Interviewer: The target is the large ribosomal RNA subunit accumulation protein YceD, from Pseudomonadota.

Target sequence: MAQSLPESIDLNAAVRNRWQLTGQIKLSDLQRMPHELLHSEDALIEYDIQFQTSQAVLGEAVIAVKGELELICQRSLEPFSYHIEKQSTVGFISDVEDEAKLPADVLATWVEDMLVDPKALVEDEILLLIPDYPNKAGAELDSKYLSNDSEGPESEDDNPFSVLKDLK

Starting minibinder: EERRRRREERRRARERYREILEEMLLRYFKFFEVSYEVYKRTGDERYLRKMKNYYKRFEKILRRVGSRESLRLFRIMQRWLEEVEREQ

Here is the predicted structure of the unmutated complex.
Amino acid sequence: MAQSLPESIDLNAAVRNRWQLTGQIKLSDLQRMPHELLHSEDALIEYDIQFQTSQAVLGEAVIAVKGELELICQRSLEPFSYHIEKQSTVGFISDVEDEAKLPADVLATWVEDMLVDPKALVEDEILLLIPDYPNKAGAELDSKYLSNDSEGPESEDDNPFSVLKDLK
Amino acid sequence: EERRRRREERRRARERYREILEEMLLRYFKFFEVSYEVYKRTGDERYLRKMKNYYKRFEKILRRVGSRESLRLFRIMQRWLEEVEREQ
């Protein structure tokens, strides 16, 4: 049975003691998923959250997610399997101006009252990995080039938001 | 009745999903803004890289949302990024 992440953790304690939260979470337990794009919510997503100290901000976490999503192809309307696997580092801040203190490769995450919702950290990473327009052909291309932020204008563009490119 | 109920649940979930994405967009815009201010003040290329990273994240999410307000913010980000790249 999949183990639930705590609802809230004390950031100071997590950072000071270098907590590591590992396990699996079922998509049906994630309220922020794009359910209309999912064929099944039974998938178990592996997560690893490693908290660590920072000299400049409230702390950092290395967040890893891994699993297989069952998405609905928007072209054929048939289900297909979509692999997700990514690691990222976020920095915890409670003041927007503190973003300037983070290393360039570390993106900010907002913290209120020194409390962190670790489920939200995992959800955010998964949300960023789901393609804009899931389709089987596009998923095969994404897997070949590994997921990162390289889906720019050079990708084959079957995106219904092509008007956004005109904003440049 | 049960079919109607499921359709309504999906509709509500989709609305919540869009709201969450819009909140993420606003946060990325704010962090882009801070990176811009630091880059302007210091000329530190690391903060230009941060601007580009927040811009990419914003753009990826924008493609799913496409609201009038998020498009307006995106145009502001484009103008500021073009400005700083010209000054290099």

Every structure and outcome here is a computed prediction, unconfirmed by experiment.

What does I20A do in the binder's first helix?

Designer: Ile20 rests against the target's Arg32. Shortening it is predicted to be advantageous, and this candidate becomes the working design. Ala20 still touches Arg32, while the binder's Tyr17 gains contact with target Met33, and its Met24 with target Leu127. The smaller side chain may let the helix settle closer.

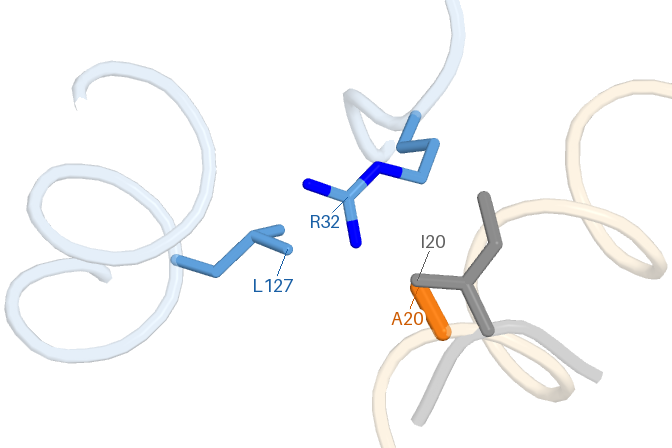
I20A beside target Arg32 and Leu127, with the old side chain gray, the new one orange and target residues blue. Throughout, dashed lines are the polar contacts of just the one model drawn; the discussion ignores those that don't recur across predictions.

Interviewer: What about L21A with K50E?

Designer: Leu21 grazes target Leu127. Lys50, in the second helix, forms a salt bridge with target Glu99 and hydrogen bonds to the nearby backbone. The pair is predicted to be severely damaging and is dropped. No reliable binding arrangement emerges. Glu50 would plausibly repel Glu99, though losing the leucine may also matter.

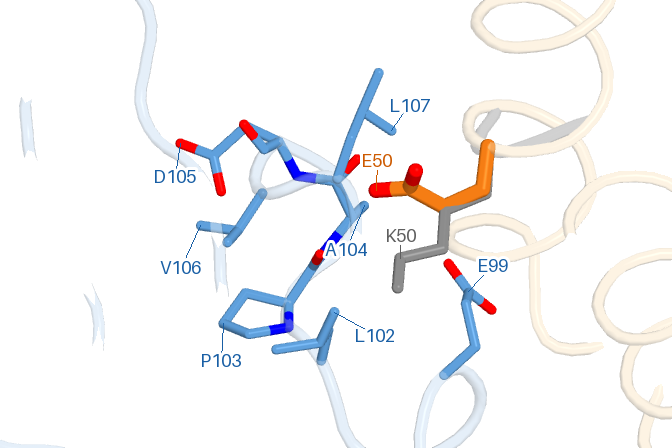
K50E overlaid on the earlier pose, near target Glu99 and Leu102 through Leu107.

Interviewer: And G66P?

Designer: Gly66 sits in a binder loop without lasting target contact. Predicted binding is unchanged, so the working design stands. Proline also stays clear of the target, which may explain why, although binder Arg64 picks up a contact with target Ile130.

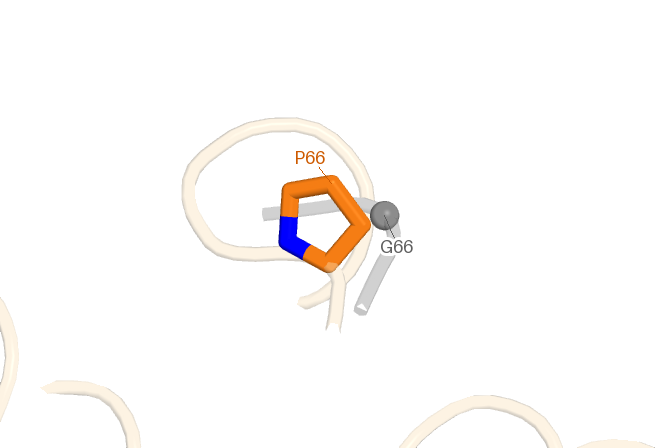
G66P, with no target residue close enough to draw.

Interviewer: How does K50I with R63S fare?

Designer: Lys50 holds target Glu99 and the adjoining loop, while Arg63 leans on target Asp132. The pair is predicted to be tolerated, but is not kept. The binder shifts, Ile50 meets target Glu99 and Ala100, and Ser63 only brushes the target. A new salt bridge from binder Arg41 to target Glu97 may help offset the lost hydrogen bonds.

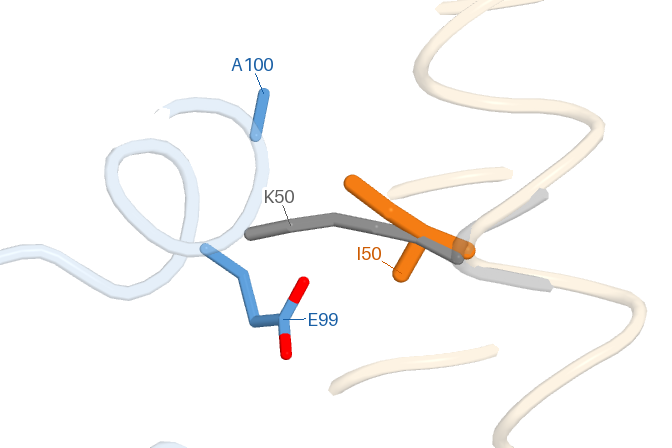
K50I near target Glu99 and Ala100, with the old binder overlaid on the new pose.

Interviewer: What happens with K30M and F31V?

Designer: In the first helix, Lys30 skims target Val96, and Phe31 lies against target Ile93, Val96, Glu99 and Ala108. Predicted affinity falls sharply, and neither change stays. The binder can no longer be placed with confidence. Valine is probably too short to cover this largely nonpolar patch, but the two effects are not separated.

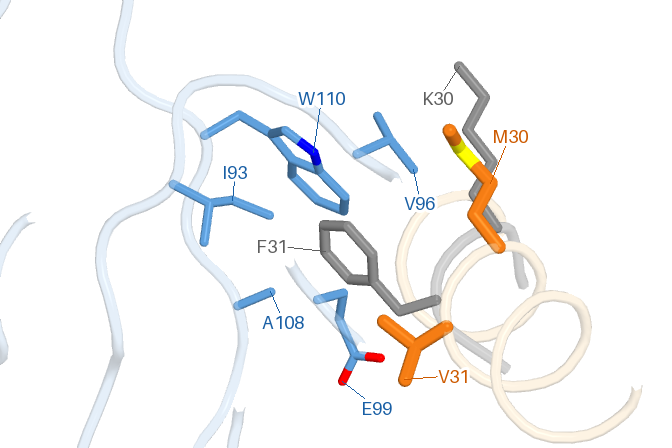
F31V and K30M with target Ile93, Val96, Glu99, Ala108 and Trp110.

Interviewer: And A20V together with F31M?

Designer: Ala20 touches target Arg32, and Phe31 covers that same patch. This candidate is predicted to bind more weakly and is set aside. Val20 keeps its contact, but binder Met24 loses target Leu127, and Met31 misses target Val96. Renewed bulk at position 20, loss of the aromatic ring, or both could be responsible.

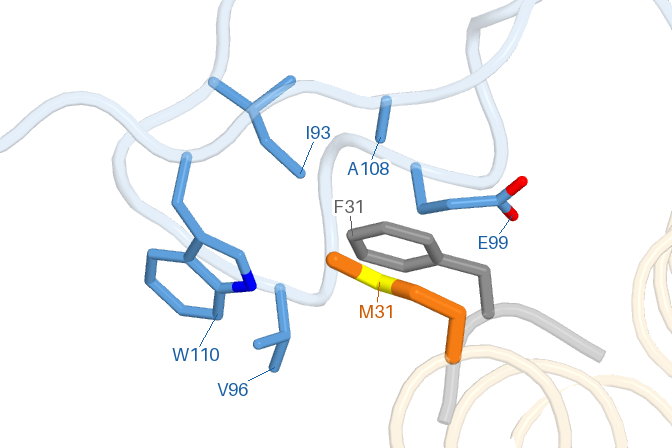
F31M among target Ile93, Val96, Glu99, Ala108 and Trp110.

Interviewer: What comes of S35A with Q78E?

Designer: Ser35 hydrogen bonds to target Glu99, while Gln78, in the third helix, has no stable target partner. Predicted binding is unchanged, and the working design stays. Neither new residue engages the target steadily, so the serine's bond appears dispensable, perhaps because other binder residues also hold Glu99.

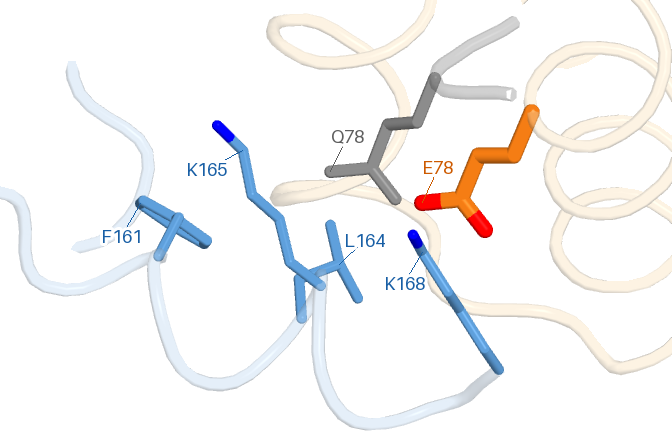
Q78E with target Phe161, Leu164, Lys165 and Lys168.

Interviewer: How about L62I and R63K in the second helix?

Designer: Leu62 makes no regular target contact, and Arg63 lies against target Asp132. Together the changes are computed to be favorable, and both enter the working design. Lys63 still meets Asp132, and Ile62 remains off the interface. The contacts do not explain the gain.

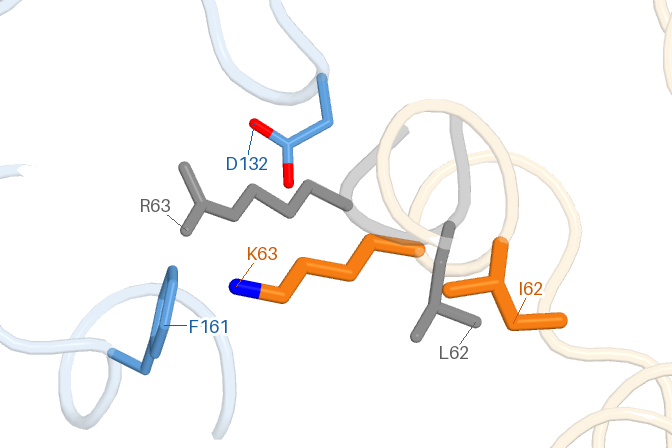
R63K and L62I with target Asp132 and Phe161.

Interviewer: What does K60M do?

Designer: Lys60, on the same helix, sits near another positive charge, target Lys86. Predicted affinity rises, and the change is carried forward. Met60 rests on target Leu128, so it probably both relieves repulsion and adds a hydrophobic contact.

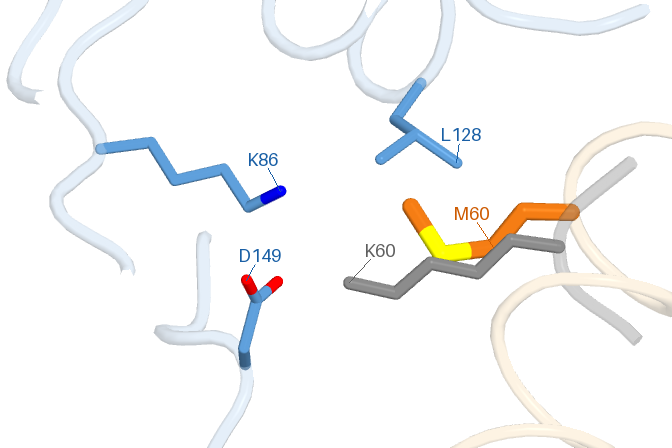
K60M with target Lys86, Leu128 and Asp149.

Interviewer: And R12E with Y17L, in the first helix?

Designer: Arg12 has no consistent target contact, whereas Tyr17 spreads across target Arg32, Met33, Pro34 and Leu127. Predicted binding is greatly reduced, so the pair is discarded. Leu17 only just reaches Arg32, the binder shifts, and its Arg14 loses a salt bridge to target Glu36. Losing the broad ring is a likely cause, though the charge reversal could contribute.

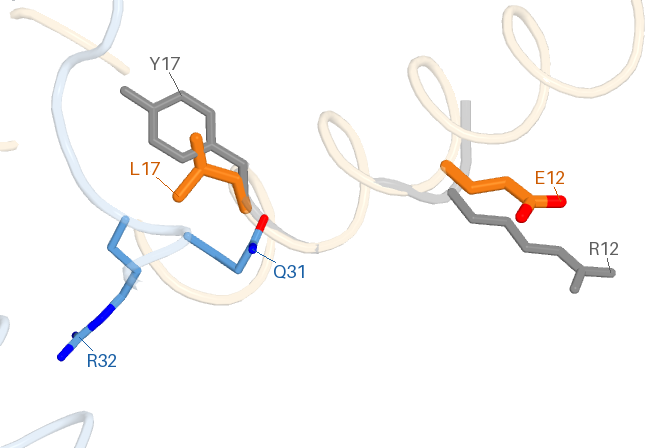
Y17L and R12E near target Gln31 and Arg32, with the old binder overlaid on the new pose.

Interviewer: What about M24L with R64V?

Designer: Met24 nestles against Asp124, Leu127 and Leu128 on a target helix. Arg64 hydrogen bonds to the backbone of target Leu127 and Ile130 and forms a salt bridge with Asp132. This candidate is computed to be highly unfavorable and is not adopted. Leu24 makes only glancing contacts, and Val64 touches Asp132 without those polar bonds. Both replacements have less reach, and either could account for the loss.

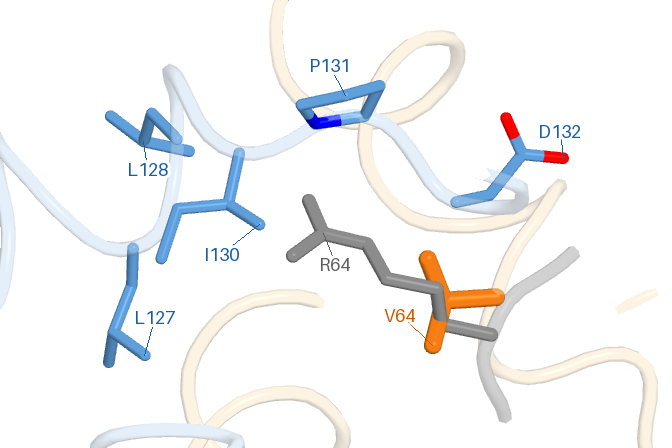
R64V beside target Leu127, Leu128, Ile130, Pro131 and Asp132.

Interviewer: How do Y17L and M24L behave together?

Designer: Tyr17 covers the target loop from Arg32 to Pro34, Met24 covers the target helix, and both touch Leu127. The combination is predicted to bind far more weakly, leaving the working design as it is. Leu17 retains only Arg32, and Leu24 only Asp124. A new salt bridge from binder Lys63 to target Asp132 apparently cannot replace the lost nonpolar packing.

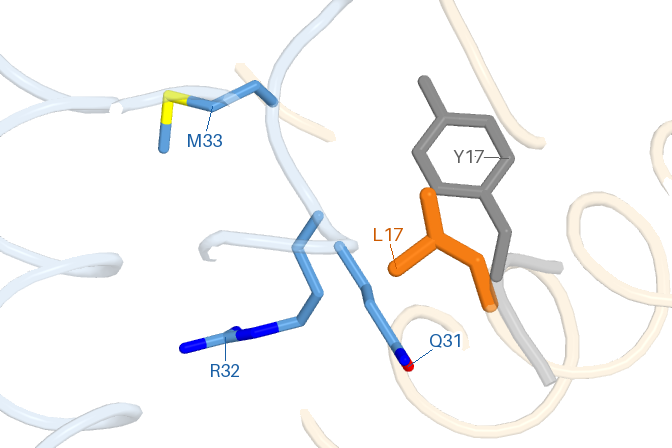
Y17L near target Gln31, Arg32 and Met33, with the old binder overlaid on the new pose.

Interviewer: And Y17W with V38A?

Designer: Tyr17 spans that loop and Leu127, while Val38 lightly touches target Ala100. The changes are predicted to be strongly damaging and are left out. Trp17 meets target Met33, Pro34 and Leu37 but gives up Arg32 and Leu127, and Ala38 has no lasting contact. The larger ring may fit differently from tyrosine, although V38A could share the blame.

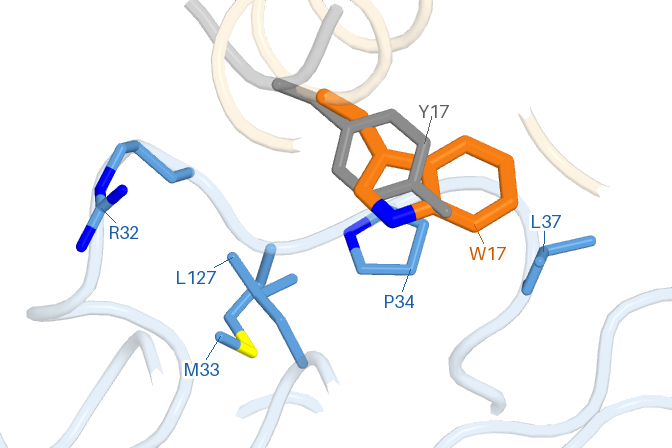
Y17W with target Arg32, Met33, Pro34, Leu37 and Leu127.

Interviewer: What does L25A do alone?

Designer: Leu25, in the first helix, has no persistent contact with the target. Predicted affinity falls steeply, so leucine stays. Ala25 is equally remote, yet the binder's Arg14 loses its salt bridge to target Glu36, its Phe31 loses target Trp110, and its Arg64 loses a hydrogen bond to target Leu127. Leu25 may support the fold that positions them.

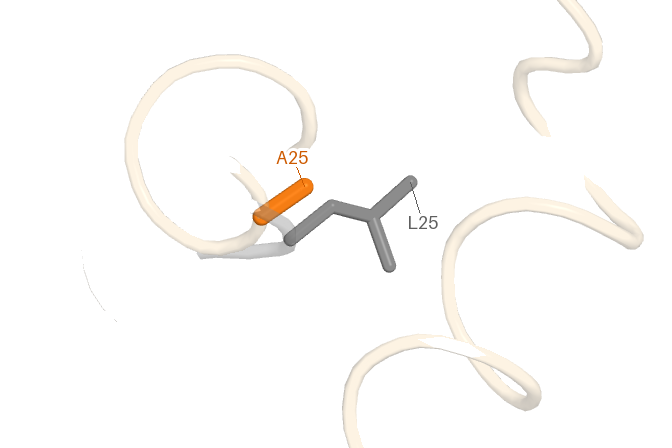
L25A, with no target residue near enough to show.

Interviewer: What about Y47H with G66P?

Designer: Tyr47, in the second helix, touches target Ala100 and hydrogen bonds to its backbone, while Gly66 lies off the interface. Predicted binding is improved, and both changes join the working design. His47 keeps the contact without the hydrogen bond, and Pro66 stays clear. Binder Val38 now settles against Ala100, and binder Asn53 against target Leu107. G66P alone was neutral in an earlier candidate, which suggests the smaller ring allows a closer fit, though the two may cooperate.

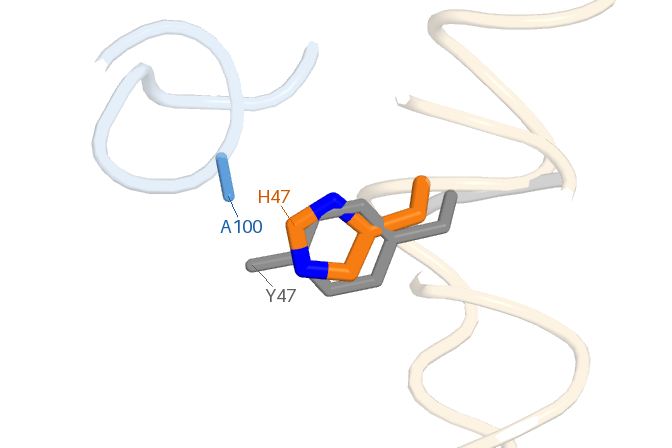
Y47H beside target Ala100.

Interviewer: Which design comes out best overall?

Designer: The one carrying I20A, Y47H, K60M, L62I, R63K and G66P. It is predicted to bind far more tightly than the start, with a confidently modelled interface.

Final sequence: EERRRRREERRRARERYREALEEMLLRYFKFFEVSYEVYKRTGDERHLRKMKNYYKRFEMIIKRVPSRESLRLFRIMQRWLEEVEREQ

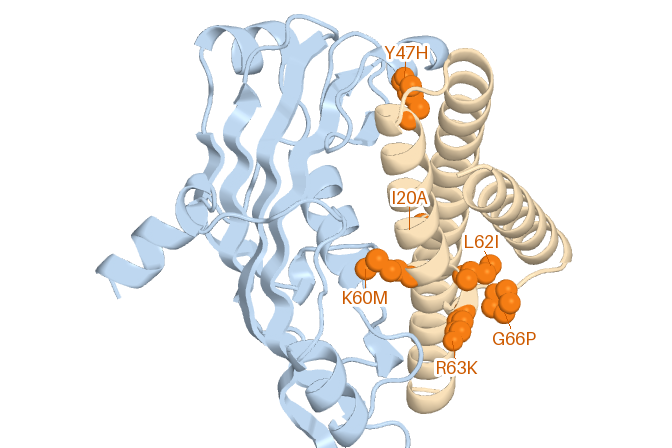
The whole final complex, with the target pale blue, the binder pale orange and side chains that differ from the start as orange spheres.

Interviewer: What does this target want from a binder?

Designer: On the binder's first helix, the predictions favor tyrosine at 17 across target Pro34 and Leu127, a small residue at 20 beside target Arg32, flexible methionine at 24 against target Leu127 and Leu128, and phenylalanine at 31 over the patch around target Ile93.

On the second helix, they favor nonpolar methionine at 60 by target Leu128, and arginine at 64 to reach the target's backbone. Histidine suits 47, at least alongside Pro66. The binder's Lys50 and Tyr54 hold target Glu99, although isoleucine is tolerated at 50 in a shifted pose and Tyr54 is never varied.

They argue against a positive charge at 60, near target Lys86, and against trimming binder Leu25, even though it lies outside the interface. Acid at 50 and replacements at 17, 24, 31 or 64 also look risky, but that evidence comes only from paired changes.